Biochemist: What surface of the target does the binder cover?

Structural biologist: The target is a peptidase M15C domain-containing protein from Bacillaceae. A two-helix minibinder of 65 residues lies across several of its loops and the neighbouring strands. All structures and outcomes here come from prediction, so real binding may differ.

Biochemist: The target sequence is: MAIKLQTLLNSADECMGSGMNPIVKETMLEVVKLAYEEGIMVRITLGHRSFSQQAQLYGHGRTDKSKPIVTYAKPGQSLYNYGLAVDFVIVGDDGRRAMWTDDKKWTRVAVIAKSLGFVWGGDFSLFKDIPHLEMTGGLSIRNLQQGWRPRLISRIRDQKEDGQ

The starting binder, our first parent sequence, is: NLEEVMVKYRSQKQKMFKLVEKAAKNGDPESLKKLLKLVKKINKELQKQMMKQVNKEFEEEAKQQ

A model of the two together, with the target as the first chain:
């Protein structure tokens, strides 16, 4: 039985969380919807992580020796701390199996995401990062640490009007 | 869980990025070329490990259904 679109959207919304940049979150939800309309099921595997959550994870294997080290990024060293990046995975029709080897579907989701303003990690020349999507507005981590935030614009309306 | 899998994967890549940046500023071009080839191989291995862990998490979800 095929997974319903609303189930995918609810899961994506929950995974990304309320700390996402609102343009990034709404755009990623539109990517999930548009992919679904083409028969491609997308789940989100990583979204926003607050500075305090990052500090807690950074403490694993350091201040909390009962747990293994899980990150080398301090608070503020990750685009995910600012809600400007998302990881996705393509899944089978029931939403329960990762489909890592379907290059055609992965490329198609990437095309949809890029048309709406995302940068895809699969296009990185050195450190290809297939699940990674980001929307930074041209800002670096250093810019964000200095307090700069991007002025992002929704591309969802532009996408619908291009059908003219 | 999936979050910890992705966090670990992402962090290891960021650590490699910093190492490459330092080498690019201070290394000679030939040493940098060798480092870049090694880093590309390690990056592929990190992705394979992440993919295996994600598949394992999905299998565990399916068993709980």
């Amino acid at each position: 039985m095929a997974i319903k679109l609303q189930t995918l959207l609810n899961s994506a919304d929950e995974c990304m969380g309320s700390g996402m940049n609102p343009i990034v979150k709404e755009t990623m939800l539109e990517v999930v919807k548009l992919a679904y309309e083409e028969g491609i099921m997308v789940r989100i595997t990583l979204g926003h992580r607050s500075f305090s959550q990052q500090a807690q994870l950074y403490g694993h294997g350091r201040t909390d020796k009962s747990k293994p080290i899980v990150t080398y990024a301090k608070p503020g060293q990750s685009l995910y701390n600012y809600g400007l990046a998302v990881d996705f995975v393509i899944v089978g029709d029931d939403g329960r199996r990762a489909m890592w080897t379907d290059d055609k579907k992965w490329t198609r989701v990437a095309v949809i995401a890029k048309s709406l303003g995302f940068v895809w990690g699969g296009d990185f020349s050195l450190f290809k990062d297939i699940p990674h999507l980001e929307m930074t507005g041209g800002l670096s981590i250093r810019n964000l640490q200095q307090g700069w935030r991007p002025r992002l614009i929704s591309r969802i309306r532009d996408q619908k009007e291009d059908g003219q | 869980n999936l979050e910890e899998v992705m966090v670990k994967y992402r962090s290891q890549k960021q650590k490699m990025f910093k190492l490459v940046e330092k080498a690019a500023k201070n290394g000679d071009p030939e040493s940098l070329k060798k480092l870049l080839k090694l880093v590309k191989k390690i990056n592929k291995e990190l992705q394979k490990q992440m993919m295996k862990q994600v598949n394992k998490e999905f299998e565990e979800e399916a068993k709980q259904q």

In the model, does methionine in place of the binder's Glu3 tighten or loosen the complex?

Structural biologist: Neither. On the first helix, Glu3 only grazes the target. Methionine rests against the target's Leu46, Arg49 and Leu57, but some contacts elsewhere lapse, perhaps cancelling the gain. We keep the parent.

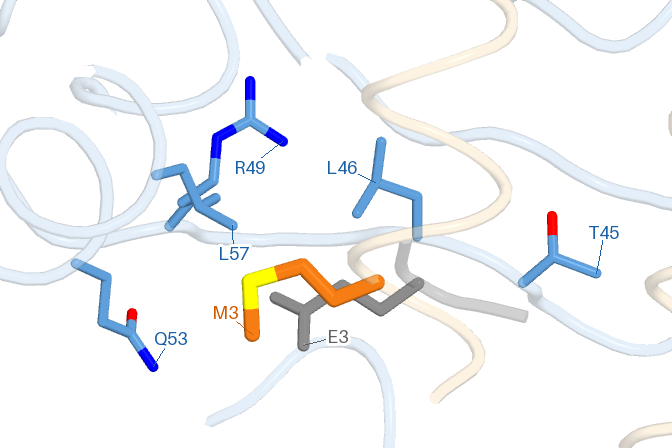
Methionine (orange) in place of Glu3 (gray), with target residues in blue, including Leu46, Arg49 and Leu57. Throughout, dashed lines are the polar contacts of just the one model drawn; the text goes by what most predictions agree on, which may be fewer bonds.

Biochemist: Is aspartate in place of Phe17 predicted to be neutral?

Structural biologist: Yes, so the parent stays. Both side chains touch the target's Phe127, which suggests that an aromatic ring is dispensable at this first-helix position.

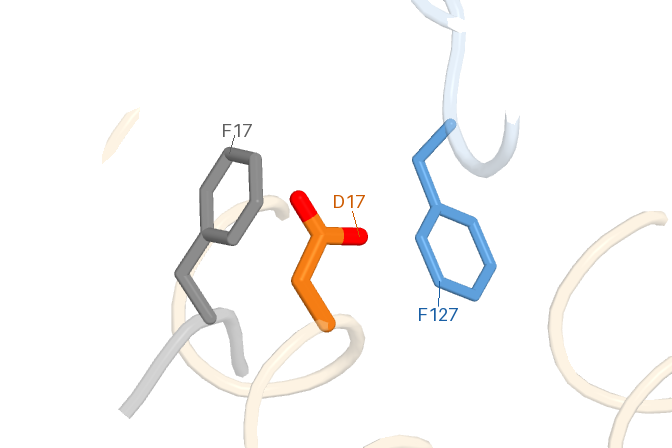
Aspartate in place of Phe17, beside the target's Phe127.

Biochemist: What is the expected effect of tyrosine in place of Val20?

Structural biologist: Essentially none. Valine meets the target's Phe127, whereas tyrosine meets Leu126 in the same loop. One hydrophobic contact replaces another, and the parent stands.

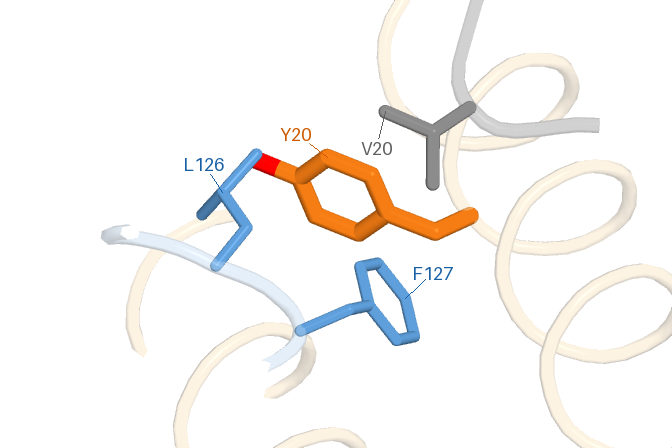
Tyrosine in place of Val20, with the target's Leu126 and Phe127.

Biochemist: Take isoleucine in place of Glu3, glycine in place of Lys13, phenylalanine in place of Val39 and aspartate in place of Phe58. Is the modelled complex tighter or looser?

Structural biologist: Far looser, and the binder shifts. Ile3 touches the target's Leu46, but positions 13 and 39 lose their hold. On the second helix, Phe58 covers the target's Arg43, Val89, Val91 and Arg96 to Ala98; aspartate offers only a salt bridge to Arg96. Losing that cover is a plausible cause, though the mutations cannot be separated. All are dropped.

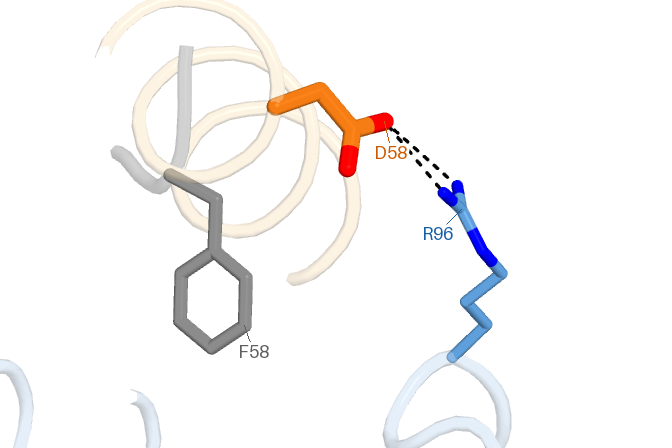
Aspartate in place of Phe58 near the target's Arg96, with the old binder laid onto the new pose.

Biochemist: Is leucine in place of Lys13 neutral in the prediction?

Structural biologist: No, it is beneficial. Lysine hydrogen-bonds to the backbone of the target's Lys128 and lies against Asp129. Leucine gives up the bond, stays by Asp129 and adds Phe127. An uncharged residue may sit more comfortably beside that ring. This becomes the parent sequence.

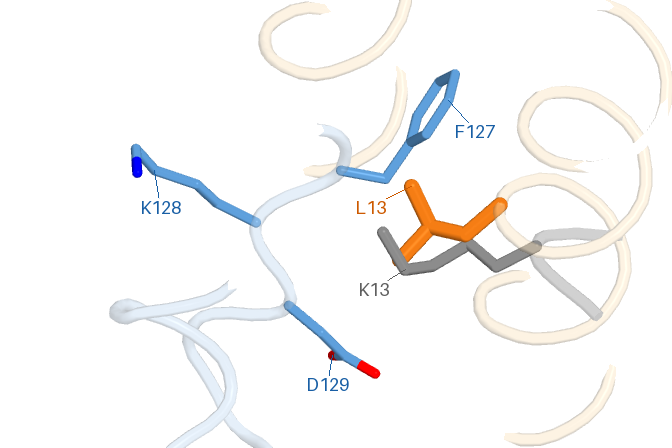
Leucine in place of Lys13, with the target's Phe127, Lys128 and Asp129.

Biochemist: What should we expect from glutamate in place of Leu36?

Structural biologist: No appreciable effect on predicted binding. In this parent, the second helix's Leu36 only brushes the target's Leu126, and glutamate finds no lasting partner. There seems little to lose, and we keep leucine.

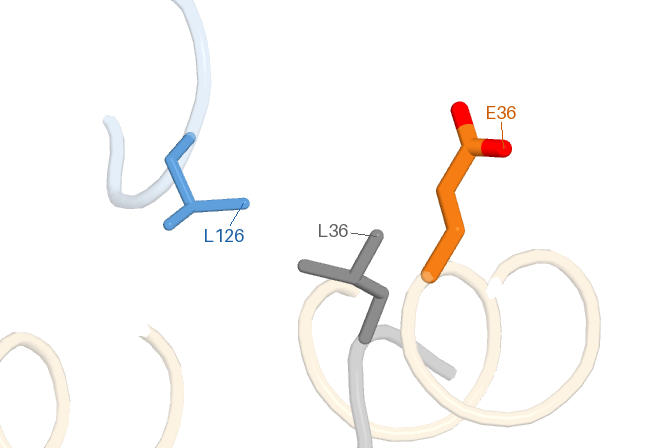
Glutamate in place of Leu36, near the target's Leu126.

Biochemist: Does valine in place of Tyr9 tighten or loosen the computed complex?

Structural biologist: It loosens it. Tyrosine hydrogen-bonds to the target's Asp129 and leans on it and on Pro131. Valine is probably too short to reach, and the binder's Met6 also loses contacts. Tyrosine stays.

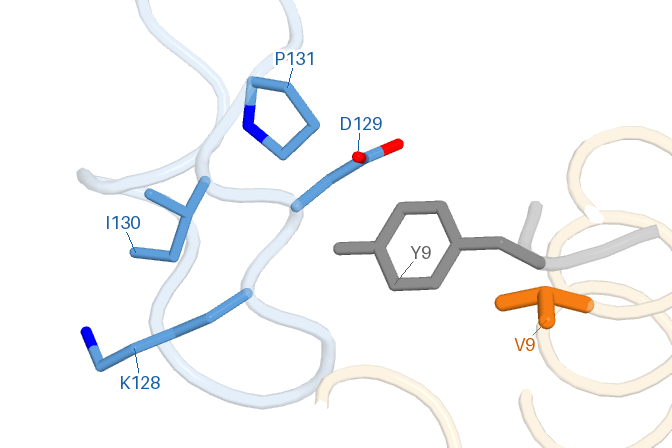
Valine in place of Tyr9, with the target's Asp129 and Pro131.

Biochemist: Consider aspartate in place of Phe17, isoleucine in place of Val20, lysine in place of Leu36 and alanine in place of Val39. Is the combination predicted to be neutral?

Structural biologist: No, it is detrimental, and we discard it. Position 17 loses the target's Leu126, but Ile20 and Lys36 touch it, and positions 17, 20 and 39 retain Phe127. Farther off, the binder's Met6 and Tyr9 lose interactions. The contacts single out no culprit.

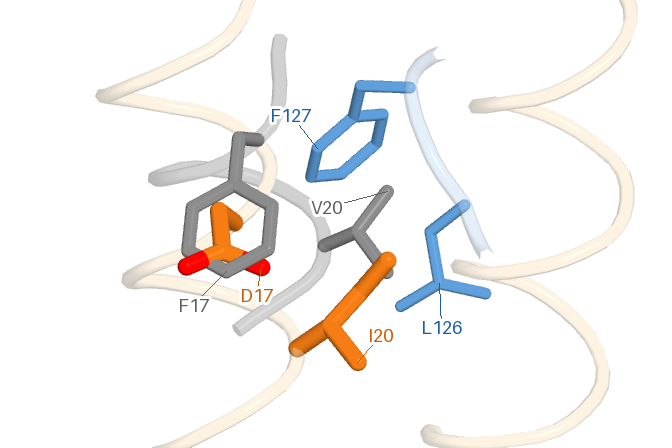
Isoleucine in place of Val20 and aspartate in place of Phe17, with the target's Leu126 and Phe127.

Biochemist: What is the expected effect of isoleucine in place of Met51?

Structural biologist: Stronger predicted binding. From the second helix, both residues contact the target's Ala98, Trp100 and Trp106. Isoleucine gives up Val89 for Met99 and Thr101, and the binder's Gln47 gains a hydrogen bond to Thr101. The compact, branched side chain may fit this loop better, even though Tyr9 lets go of the target's Asp129. This candidate is the new parent.

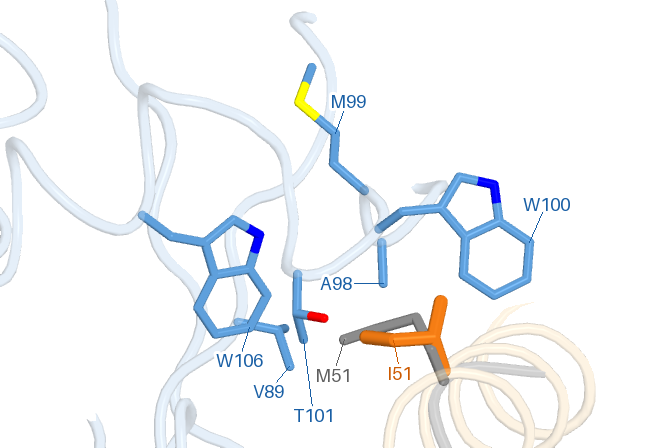
Isoleucine in place of Met51, with the target's Val89, Ala98 to Thr101 and Trp106.

Biochemist: Does alanine in place of Val39, by itself, tighten or loosen the modelled complex?

Structural biologist: Neither. Alanine still reaches the target's Phe127, so a methyl group apparently suffices. The parent is unchanged.

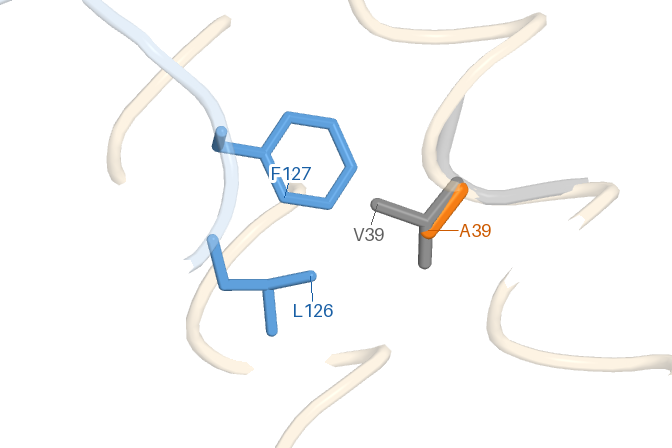
Alanine in place of Val39, with the target's Leu126 and Phe127.

Biochemist: Is serine in place of Lys8 neutral in the model?

Structural biologist: Yes. Either residue merely skims the target's Val70, so this first-helix side chain probably contributes little. Lysine remains.

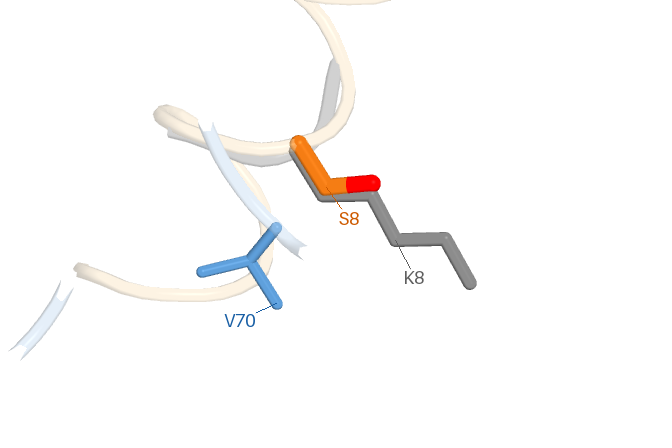
Serine in place of Lys8, near the target's Val70.

Biochemist: What do you expect from threonine in place of Ser11, aspartate in place of Phe17, arginine in place of Glu21 and methionine in place of Ala24?

Structural biologist: Enhanced binding, by prediction. Threonine keeps serine's hydrogen bond to the backbone of the target's Val70, loses the one to Thr71, and nestles against Val70, Thr71 and Tyr72. Asp17 keeps Phe127 but releases Leu126. Positions 21 and 24, previously unengaged, now both reach Leu126, and Arg21 hydrogen-bonds to Ser125. The first helix's longer footprint may explain the gain, but no single mutation can take the credit. All four enter the parent sequence.

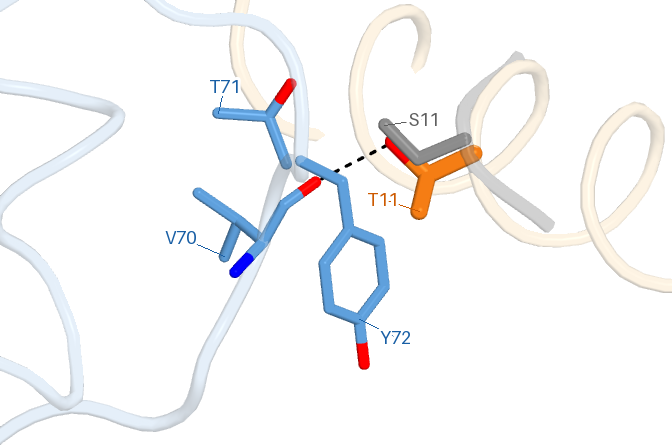
Threonine in place of Ser11, with the target's Val70, Thr71 and Tyr72.

Biochemist: On this parent, does alanine in place of Val39 tighten or loosen the predicted complex?

Structural biologist: Neither, again. Valine now touches the target's Leu126 and Phe127, and alanine only Phe127. The binder's Arg21 and Met24 may cover Leu126 well enough. We retain valine.

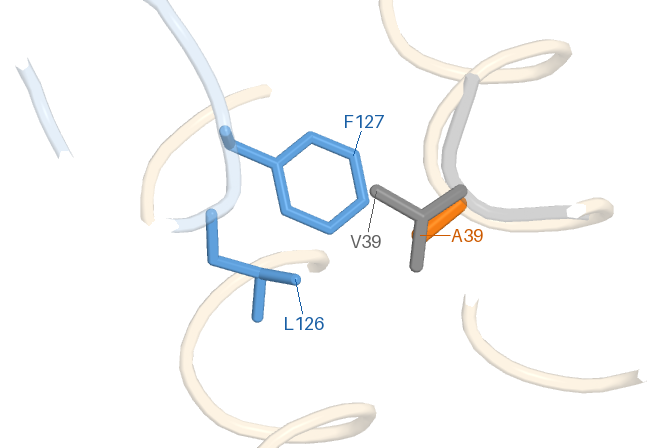
Alanine in place of Val39 in the updated parent, with the target's Leu126 and Phe127.

Biochemist: Is phenylalanine in place of Met6 computed to be neutral?

Structural biologist: Yes. Methionine sits among the target's Thr45, Leu46, Asp87 and Pro131. Phenylalanine keeps these and adds Val89, while the binder's Phe58 loses some contacts. The site seems to accept either large hydrophobic residue, and methionine stays.

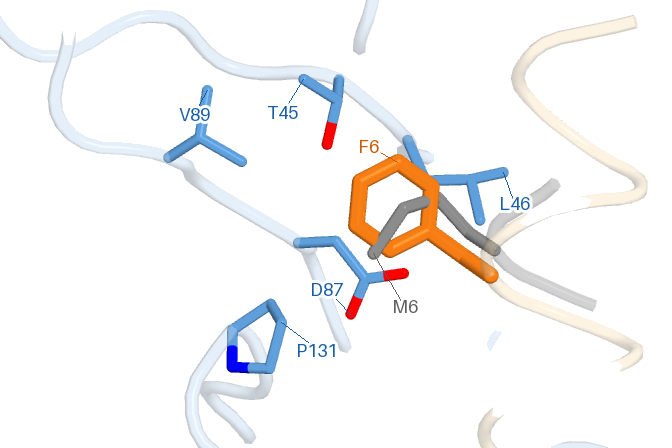
Phenylalanine in place of Met6, with the target's Thr45, Leu46, Asp87, Val89 and Pro131.

Biochemist: What is the expected effect of arginine in place of Ala62?

Structural biologist: No real change, so it is not adopted. Late in the second helix, alanine hardly reaches the target's Arg96. Arginine lies against it and hydrogen-bonds to its backbone, but repulsion between the positive charges may offset that.

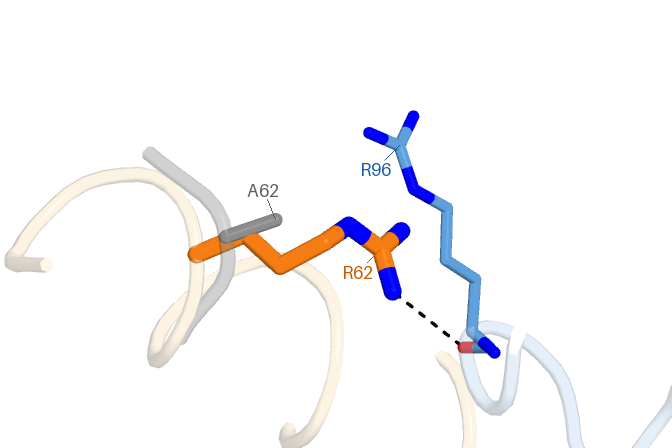
Arginine in place of Ala62, beside the target's Arg96.

Biochemist: Now take valine in place of Glu3, glutamate in place of Met6, isoleucine in place of Lys48 and glutamine in place of Ile51. Does the modelled complex tighten or loosen?

Structural biologist: It loosens, and the parent stands. The salt bridge to the target's Arg49 passes from position 3 to Glu6, which abandons Thr45, Asp87 and Pro131. Ile48 loses the target's Trp100, while Gln51 keeps only that residue. Polar groups at two hydrophobic positions could be responsible, though neither is tested alone.

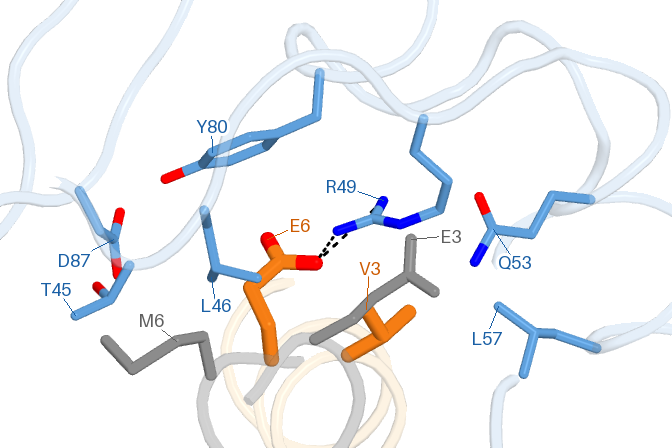
Glutamate in place of Met6 and valine in place of Glu3, with target residues including Leu46, Arg49, Tyr80 and Asp87.

Biochemist: Is glycine in place of Leu13 predicted to be neutral?

Structural biologist: Yes, and leucine stays. Glycine loses the target's Asp129 and scarcely meets Phe127, but the binder's Tyr9 and Gln14 pick up that ring, even as others release it. Leucine's earlier advantage may therefore owe more to removing lysine than to its own bulk.

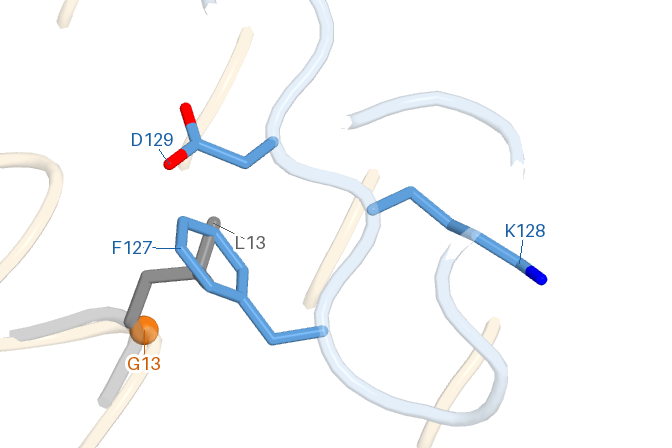
Glycine in place of Leu13, with the target's Phe127, Lys128 and Asp129.

Biochemist: Which design is best overall?

Structural biologist: The one with Thr11, Leu13, Asp17, Arg21, Met24 and Ile51. It is predicted to bind far better than the starting binder, with a confidently modelled interface. Its sequence is: NLEEVMVKYRTQLQKMDKLVRKAMKNGDPESLKKLLKLVKKINKELQKQMIKQVNKEFEEEAKQQ

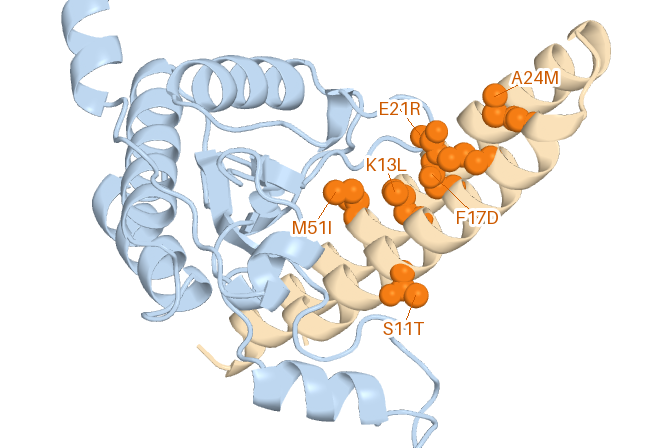
The final complex, with the target pale blue, the binder pale orange and side chains that differ from the start as orange spheres.

Biochemist: What does this target want from a binder?

Structural biologist: The predictions favor hydrophobic contact along both helices: methionine or phenylalanine at binder position 6, tyrosine at 9 against the target's Pro131, and isoleucine at 51 by its Trp100 and Trp106. Binder position 13 does better with leucine than lysine, and tolerates glycine. Thr11, Asp17, Arg21 and Met24 are favored as a set.

The best model also keeps the binder's Phe58 over the target's Val89 and Val91, and salt bridges from Arg10 to the target's Asp87 and Asp129, although neither position is tested alone. Binder positions 3, 8, 17, 20, 36, 39 and 62 accept the single mutations tried, yet a combination around the target's Phe127 is unfavorable. The predictions argue against shrinking Tyr9 and, less directly, against charged or polar side chains at binder positions 6, 51 and 58.